# Mutating a minibinder against a dienelactone hydrolase domain

The target is a dienelactone hydrolase domain-containing protein from Pseudomonadota.

Target sequence: MATVILFHSILGLRALERDAAARLRAMGHDVVTPDLFDGQTAASIDEGFALRDRIGWRKLSERAEASVVGQPASAVLGGFSFGAAIASFLWAKRPETSGVLLLHSIVEIPVNARDDVPVQLHLADPDIYEPAEDVAAWRAVAERSPIALEAFSYPGVGHLYTDAALPDYDAEAARLTWGRVERFLGAL

Starting binder: SIEDIFDKLYEKYQGSDGEPELEIEENEDDGSYSFRFSVGDDEYEESDFTDEEAQFLKIFFRIFIR

The predicted pose of the binder on its target:
Amino acid sequence: MATVILFHSILGLRALERDAAARLRAMGHDVVTPDLFDGQTAASIDEGFALRDRIGWRKLSERAEASVVGQPASAVLGGFSFGAAIASFLWAKRPETSGVLLLHSIVEIPVNARDDVPVQLHLADPDIYEPAEDVAAWRAVAERSPIALEAFSYPGVGHLYTDAALPDYDAEAARLTWGRVERFLGAL
Amino acid sequence: SIEDIFDKLYEKYQGSDGEPELEIEENEDDGSYSFRFSVGDDEYEESDFTDEEAQFLKIFFRIFIR
Repeated sequence: MATVILFHSILGLRALERDAAARLRAMGHDVVTPDLFDGQTAASIDEGFALRDRIGWRKLSERAEASVVGQPASAVLGGFSFGAAIASFLWAKRPETSGVLLLHSIVEIPVNARDDVPVQLHLADPDIYEPAEDVAAWRAVAERSPIALEAFSYPGVGHLYTDAALPDYDAEAARLTWGRVERFLGAL
Repeated sequence: SIEDIFDKLYEKYQGSDGEPELEIEENEDDGSYSFRFSVGDDEYEESDFTDEEAQFLKIFFRIFIR
């Protein structure tokens, strides 16, 4: 059983995140799904960027920091795309996290990352938002870092392939992803 | 403060339709970092950052600008 803080994609807190939380809670995990967009959602990634820009970086960072107040220092930090980047922002401030779950996005690995901290990454391959050159450079950095990385690539699926509400969706890749996430969290 | 720098970058980002770019370089003499931010015709540079501050700048750029 872990406490998991799971940050939403650039589309806001939607059925994707709620269904993921329900799956993990059914395994016995305590899952928090912060709403950084204050009830607002987007129908497209471009609309999501516009919403992010309208809220602004100070408000979003304040909401992200507030969302972890009172949570264990060991809480797992995770997220979908934009939410993975938010998790990285908090990871730099919470080096005692028991694990980091990155869905749909590579992120900066904090200079203070704890030795052997478990990190699981899930990426579409190719991903229009994560060029292959950037992923390759990131893997080289991750290899030299102290983290214990487990990375998975899913060929031929869209960027947000776990989101059943989008044309990106791939049911088999999503099923594999959740099985792997469940094993990752179970082994912590 | 690093947050004051974030405010300046964000203001330039919001004021332009150009493609934002961030370059970060280490000063080999003292191990400090500098950056150059550009968007459209606008540029902004600062120096004397720690590696942690440079990393927060990369994280900020990725979340809020890129």

All structures and binding outcomes here are computed predictions, with no experiments behind them.

## The patch around the target's Trp57

The first mutant is Y10F+F64Y. In the binder's first helix, Tyr10 lies against the target's Gly56 and Trp57 and hydrogen-bonds to the backbone of Asp53. In its second helix, Phe64 rests on the target's Trp57 and Leu60. Next to the starting design, this mutant is predicted to bind better. Phe10 gives up the hydrogen bond but packs against Asp53 as well as Gly56 and Trp57. Tyr64 keeps the old packing, adds Arg52, and forms hydrogen bonds to the Ser61 backbone and, through its own backbone, to Arg52. These gains may outweigh contacts lost with the target's Phe89 and Val111. Both mutations carry forward in the current lead.

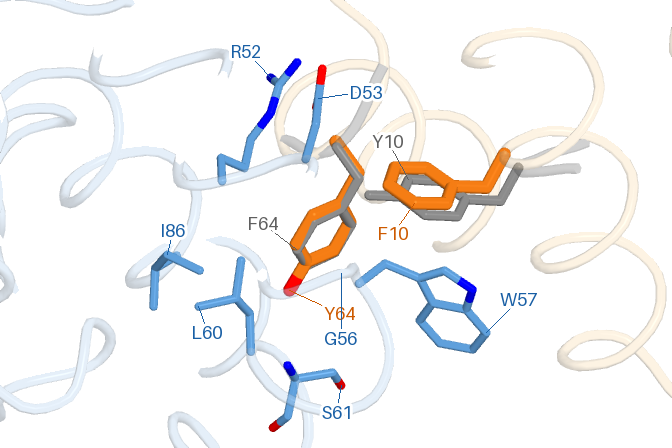
Y10F and F64Y near the target's Arg52, Asp53, Trp57 and Ser61, with old side chains gray, new ones orange and target residues blue. These views use one predicted model apiece and draw its polar contacts as dashes; the text goes by what most predictions agree on, which may be fewer bonds.

D4L+F10E changes the binder's Asp4, which only grazes the target's Arg58, and the newly placed Phe10. Once these mutations are made, the predicted interaction is severely undermined, and no reliable pose emerges. Glutamate probably suits position 10 poorly, since it replaces a ring with a negative charge beside the target's Asp53.

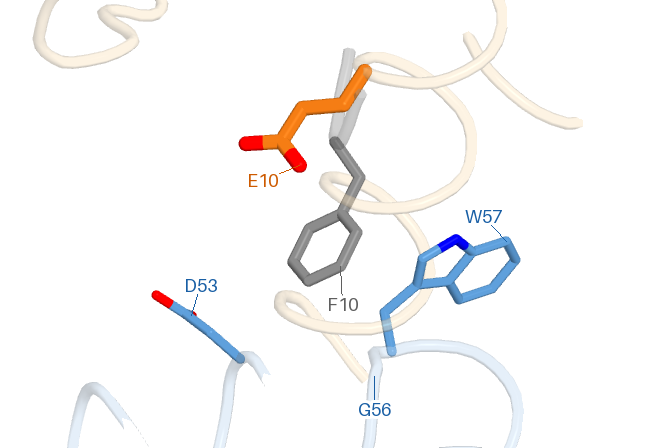
F10E, overlaid on the earlier design's pose, beside the target's Asp53, Gly56 and Trp57.

## The second helix and its neighbors

In R62G+I63V, the binder's Arg62 starts out hydrogen-bonded to the target's Ser105 and Ile106 backbone and salt-bridged to Glu130, while Ile63 sits against Phe82, Ala85 and Ile86. The pair is predicted to weaken binding greatly, leaving the binder's placement uncertain. Glycine tends to destabilize helices, and valine may underfill the hydrophobic site, so either could be responsible.

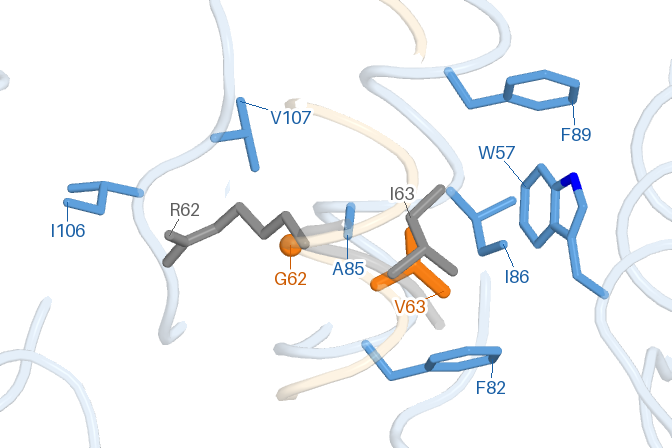
R62G and I63V with the target's Phe82, Ala85, Ile86 and Ile106.

Y13F+K58R+R62K alters the binder's Arg62 again, along with Tyr13, which hydrogen-bonds to the target's Arg52 and Asp53, and Lys58, which leans on the target's Glu108. Modeling suggests that the binder loses much of its affinity, and it finds no dependable pose. Each swap looks conservative, but phenylalanine lacks the hydroxyl that tyrosine uses for hydrogen bonding. That is a plausible cause, though it is not tested alone.

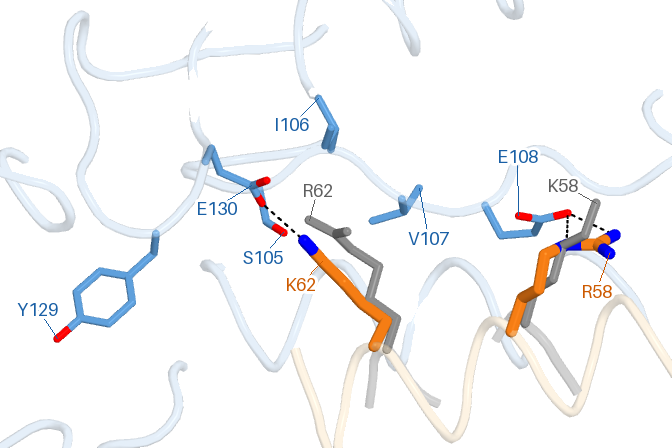
K58R and R62K near the target's Ser105, Glu108 and Glu130.

K58H+Y64Q replaces the binder's Lys58, beside the target's Glu108, and Tyr64, whose ring lies on Trp57 and Leu60. It is likely a major setback, with no well-defined complex predicted. Flexible, polar glutamine may be a poor substitute for a flat ring on this hydrophobic surface, although His58 could contribute too.

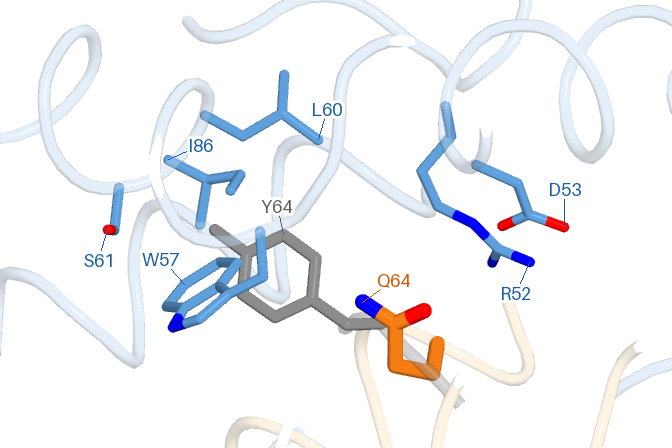
Y64Q among the target's Arg52, Trp57, Leu60 and Ser61.

## Around the target's Asp53 and Arg58, and the binder's tail

E3L+Q14R+Y64F removes the binder's Glu3, which touches the target's Trp57 and forms a salt bridge with Arg58, and Gln14, which hydrogen-bonds to the Asp53 backbone. It also reverts Tyr64. Compared with the current lead, the mutant is predicted to bind far worse and has no trustworthy pose. The starting design docks with Phe64, so suspicion falls more on the lost salt bridge or the change at position 14.

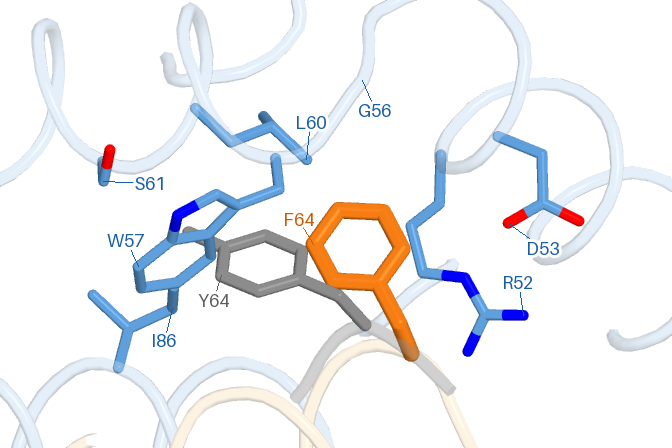
Y64F beside the target's Trp57, Leu60 and Ser61.

E3D+F10L shortens the binder's Glu3, partner of the target's Arg58, and takes away the Phe10 ring that covers Gly56 and Trp57. With these mutations in place, the modeled interaction is badly undermined. Asp3 only brushes Trp57 and Arg58, and Leu10 makes no lasting contact. The binder's Asp7 also lets go of Trp57, and Tyr13 loses its bond to the target's Arg52, despite some new contacts on the second helix. Keeping charge or hydrophobicity seems insufficient when reach and shape change.

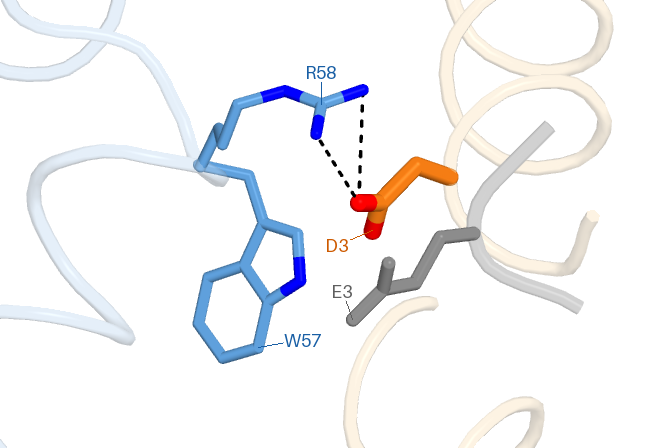
E3D next to the target's Trp57 and Arg58.

D4N+Q55E+R66Y changes the binder's Asp4 and terminal Arg66, both only lightly engaged, plus Gln55, which rests on the target's Pro110 and hydrogen-bonds to the Val111 backbone. The combination is expected to weaken binding sharply, and its docking is uncertain. Glu55 would lack glutamine's amide hydrogen-bond donor and bring negative charge near the target's Glu108, which is one possible explanation.

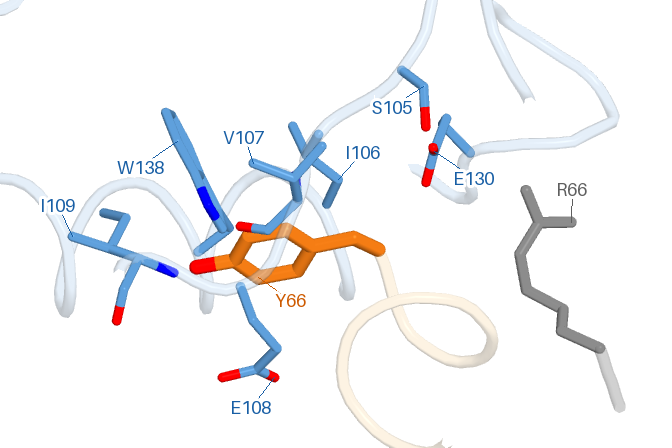
R66Y, superimposed on the earlier design's pose, near the target's Ser105, Glu130 and Trp138.

E3A+F10Y+Q14D restores tyrosine in place of the binder's Phe10, while replacing Glu3, which pairs with the target's Arg58, and Gln14, which bonds to the Asp53 backbone. Modeling points to a large loss of affinity, with no convincing pose. Tyr10 is accommodated in the starting design, so likelier causes are the missing salt bridge and repulsion between the binder's Asp14 and the target's Asp53.

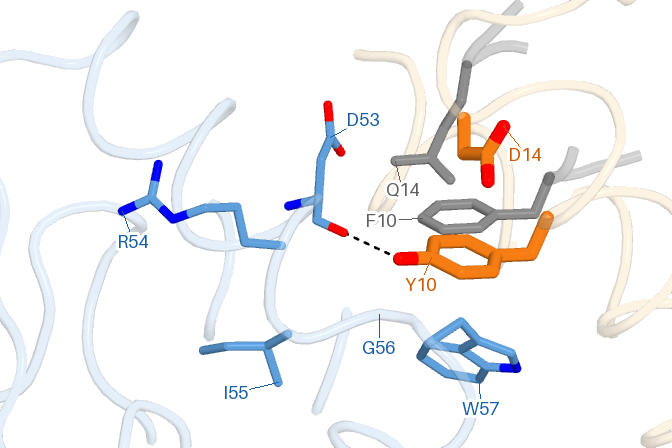
F10Y and Q14D near the target's Asp53, Gly56 and Trp57.

## Behind the interface and along the target's loops

I2L+I24V+L57I exchanges aliphatic residues in the binder's first helix, first strand and second helix, none of which touches the target consistently. It is likely an improvement in binding. The new residues also stay clear of the target, but the binder's Ile63 regains its contact with the target's Phe89. Subtle repacking of the binder could be responsible, though the contacts explain little and no single mutation can be credited. All three join the current lead.

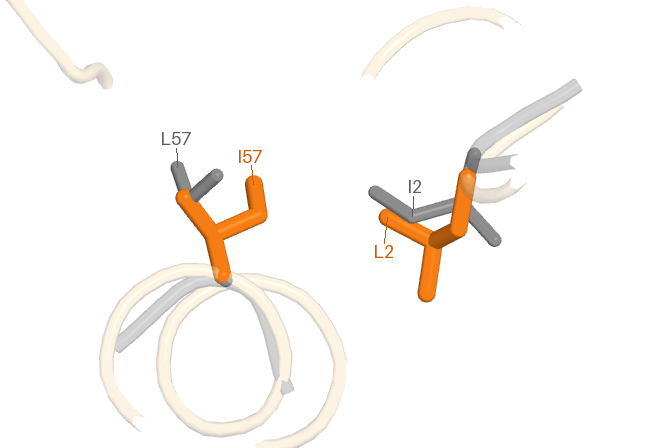
I2L and L57I in the binder, with no target residue close enough to be drawn.

K58M+R62T removes two positive charges from the binder. Lys58 now forms a salt bridge with the target's Glu108, and Arg62 bonds to Ser105, Ile106 and Glu130. Set against the current lead, this mutant is predicted to bind about equally well. Met58 still packs against Glu108, while Thr62 merely skims Ala85. These polar contacts may add little net energy, perhaps because water competes for them. The earlier losses with Gly62 and Lys62 therefore probably reflect more than the absence of arginine. The current lead is unchanged.

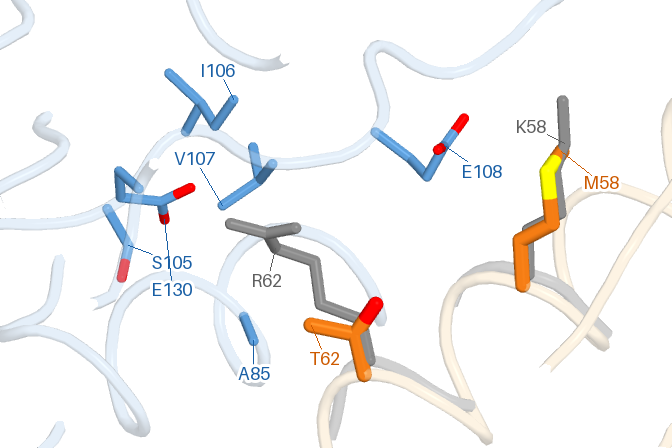
K58M and R62T with the target's Ala85, Glu108 and Glu130.

## Both helices and the rim of the site

D7Y+F10R+I65Y replaces the binder's Asp7, which hydrogen-bonds to the target's Trp57 and pairs with Arg58, its neighbor Phe10, also on Trp57, and Ile65, which is marginally in touch with the target's Arg52. Once they are swapped, the predicted interaction is heavily undermined and no pose is credible. Losing both an acidic partner for Arg58 and the ring at position 10 probably loosens the first helix's hold.

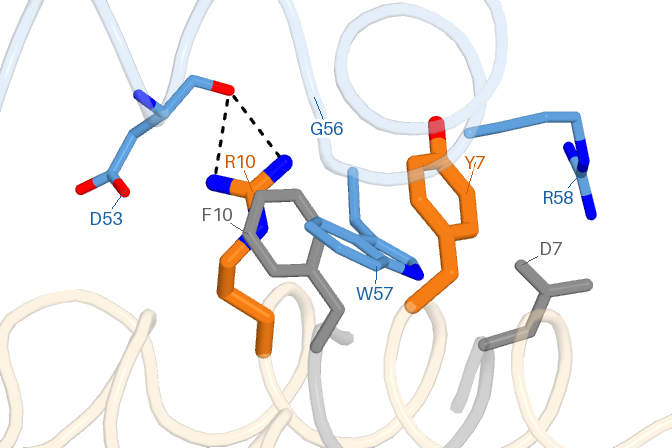
D7Y and F10R beside the target's Asp53, Trp57 and Arg58.

D7W+R66W puts tryptophan in place of the binder's Asp7 and of Arg66, which hovers by the target's Phe49, Tyr129 and Glu130. This is predicted to weaken binding drastically, again without a reliable pose. A large ring cannot replace aspartate's salt bridge, and the added bulk at either site may be hard to fit.

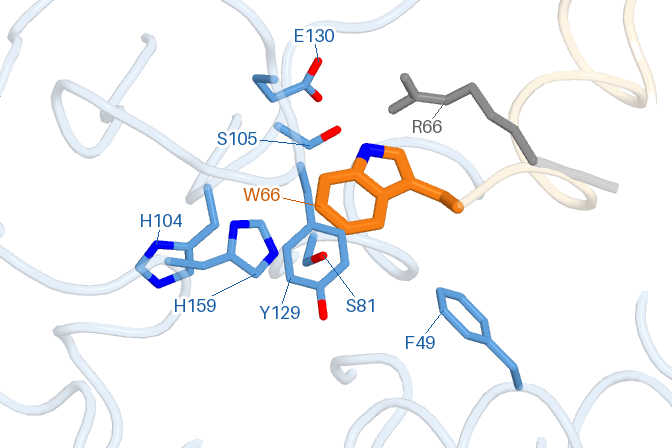
R66W, laid onto the earlier design's pose, near the target's Phe49, Tyr129 and Glu130.

F6I+E52A changes the binder's Phe6, which lies on the target's Trp57, and Glu52, which lies on Val111. Modeling suggests a steep drop in affinity. Ile6 still meets Trp57, but Ala52 hardly reaches Val111. The binder's Asp7 stops packing on Trp57 and Phe10 slips off Asp53 and Gly56, while Tyr64 gains a hydrogen bond to Ser61. The ring at position 6 may help seat the whole first helix, though the shorter Ala52 could share the blame.

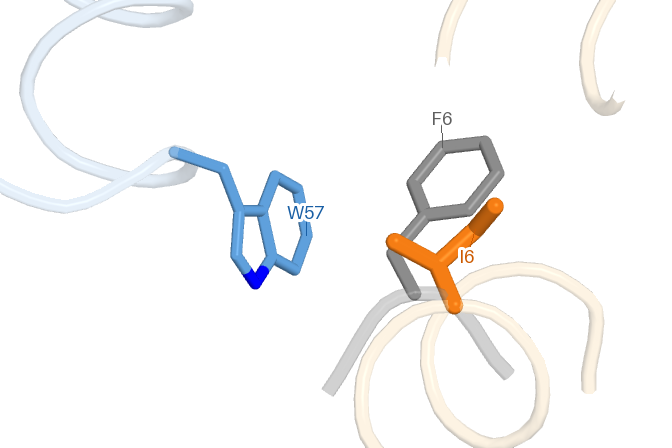
F6I against the target's Trp57.

D51E+K58R lengthens the binder's Asp51, just within reach of the target's Val111, and replaces Lys58, salt-bridged to Glu108. For predicted binding, it is likely a wash. Glu51 packs against Val111, Arg58 keeps the bridge, and the binder's Gln55 adds a hydrogen bond to Glu108. Extra contacts on this edge seem to count for little, and the mutations are not kept. The result also makes K58R an unlikely culprit in Y13F+K58R+R62K.

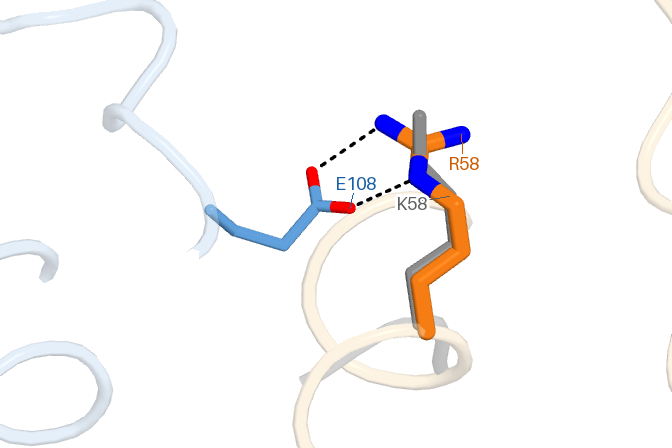
K58R beside the target's Glu108.

D51I+Y64H changes the binder's Asp51, near the target's Val111, and Tyr64, which packs on Trp57 and Leu60 and bonds to Arg52 and Ser61. Next to the current lead, the mutant is expected to bind about as well. Ile51 rests on Val111. His64 keeps the packing but loses the hydrogen bonds, and the binder's Ile65 backbone now bonds to Arg52. A flat ring may matter more at position 64 than tyrosine's hydroxyl. Neither mutation is adopted.

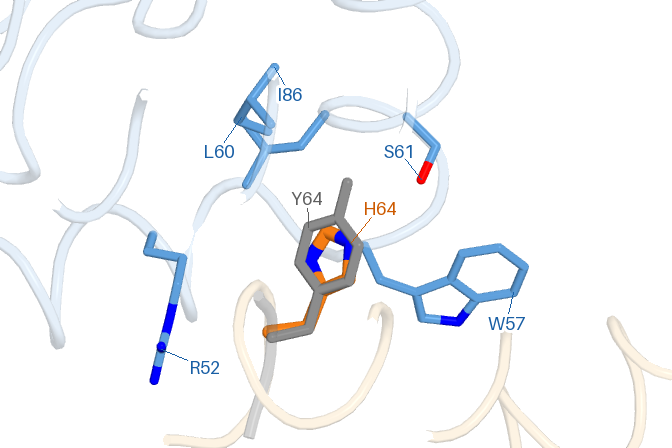
Y64H with the target's Arg52, Trp57, Leu60 and Ser61.

## What the target asks of a binder

The best design carries I2L+Y10F+I24V+L57I+F64Y. It has a confidently modeled interface and is predicted to bind better than the starting binder.

Its sequence is: SLEDIFDKLFEKYQGSDGEPELEVEENEDDGSYSFRFSVGDDEYEESDFTDEEAQFIKIFFRIYIR

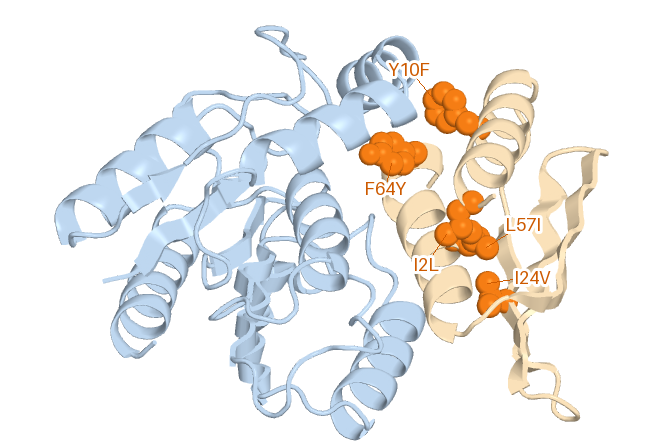
The whole final complex, with the target pale blue, the binder pale orange and side chains that differ from the start as orange spheres.

The predictions favor surrounding the target's Trp57 with aromatic rings, supplied by binder positions 6, 10, 60 and 64. They also favor the binder's Glu3 and Asp7 opposite the target's Arg58, and hydrogen-bonding Tyr13 and Gln14 near its Asp53. The binder's Phe56, Ile59 and Ile63 cover the hydrophobic surface around the target's Phe82, Ile86 and Phe89, while Gln55 bonds to the backbone of the nearby loop. Phe56, Ile59 and Phe60 are never mutated, so their roles rest on modeled contacts alone.

Binder positions 51, 58 and 62 accept some substitutions without predicted gain, and conservative changes away from the interface are worth exploring. The predictions discourage shortening or neutralizing the acids at 3 and 7, losing the rings at 6, 10 or 64, and combining glycine at 62 with a smaller residue at 63. Because every mutant combines mutations, these preferences for individual positions remain inferences.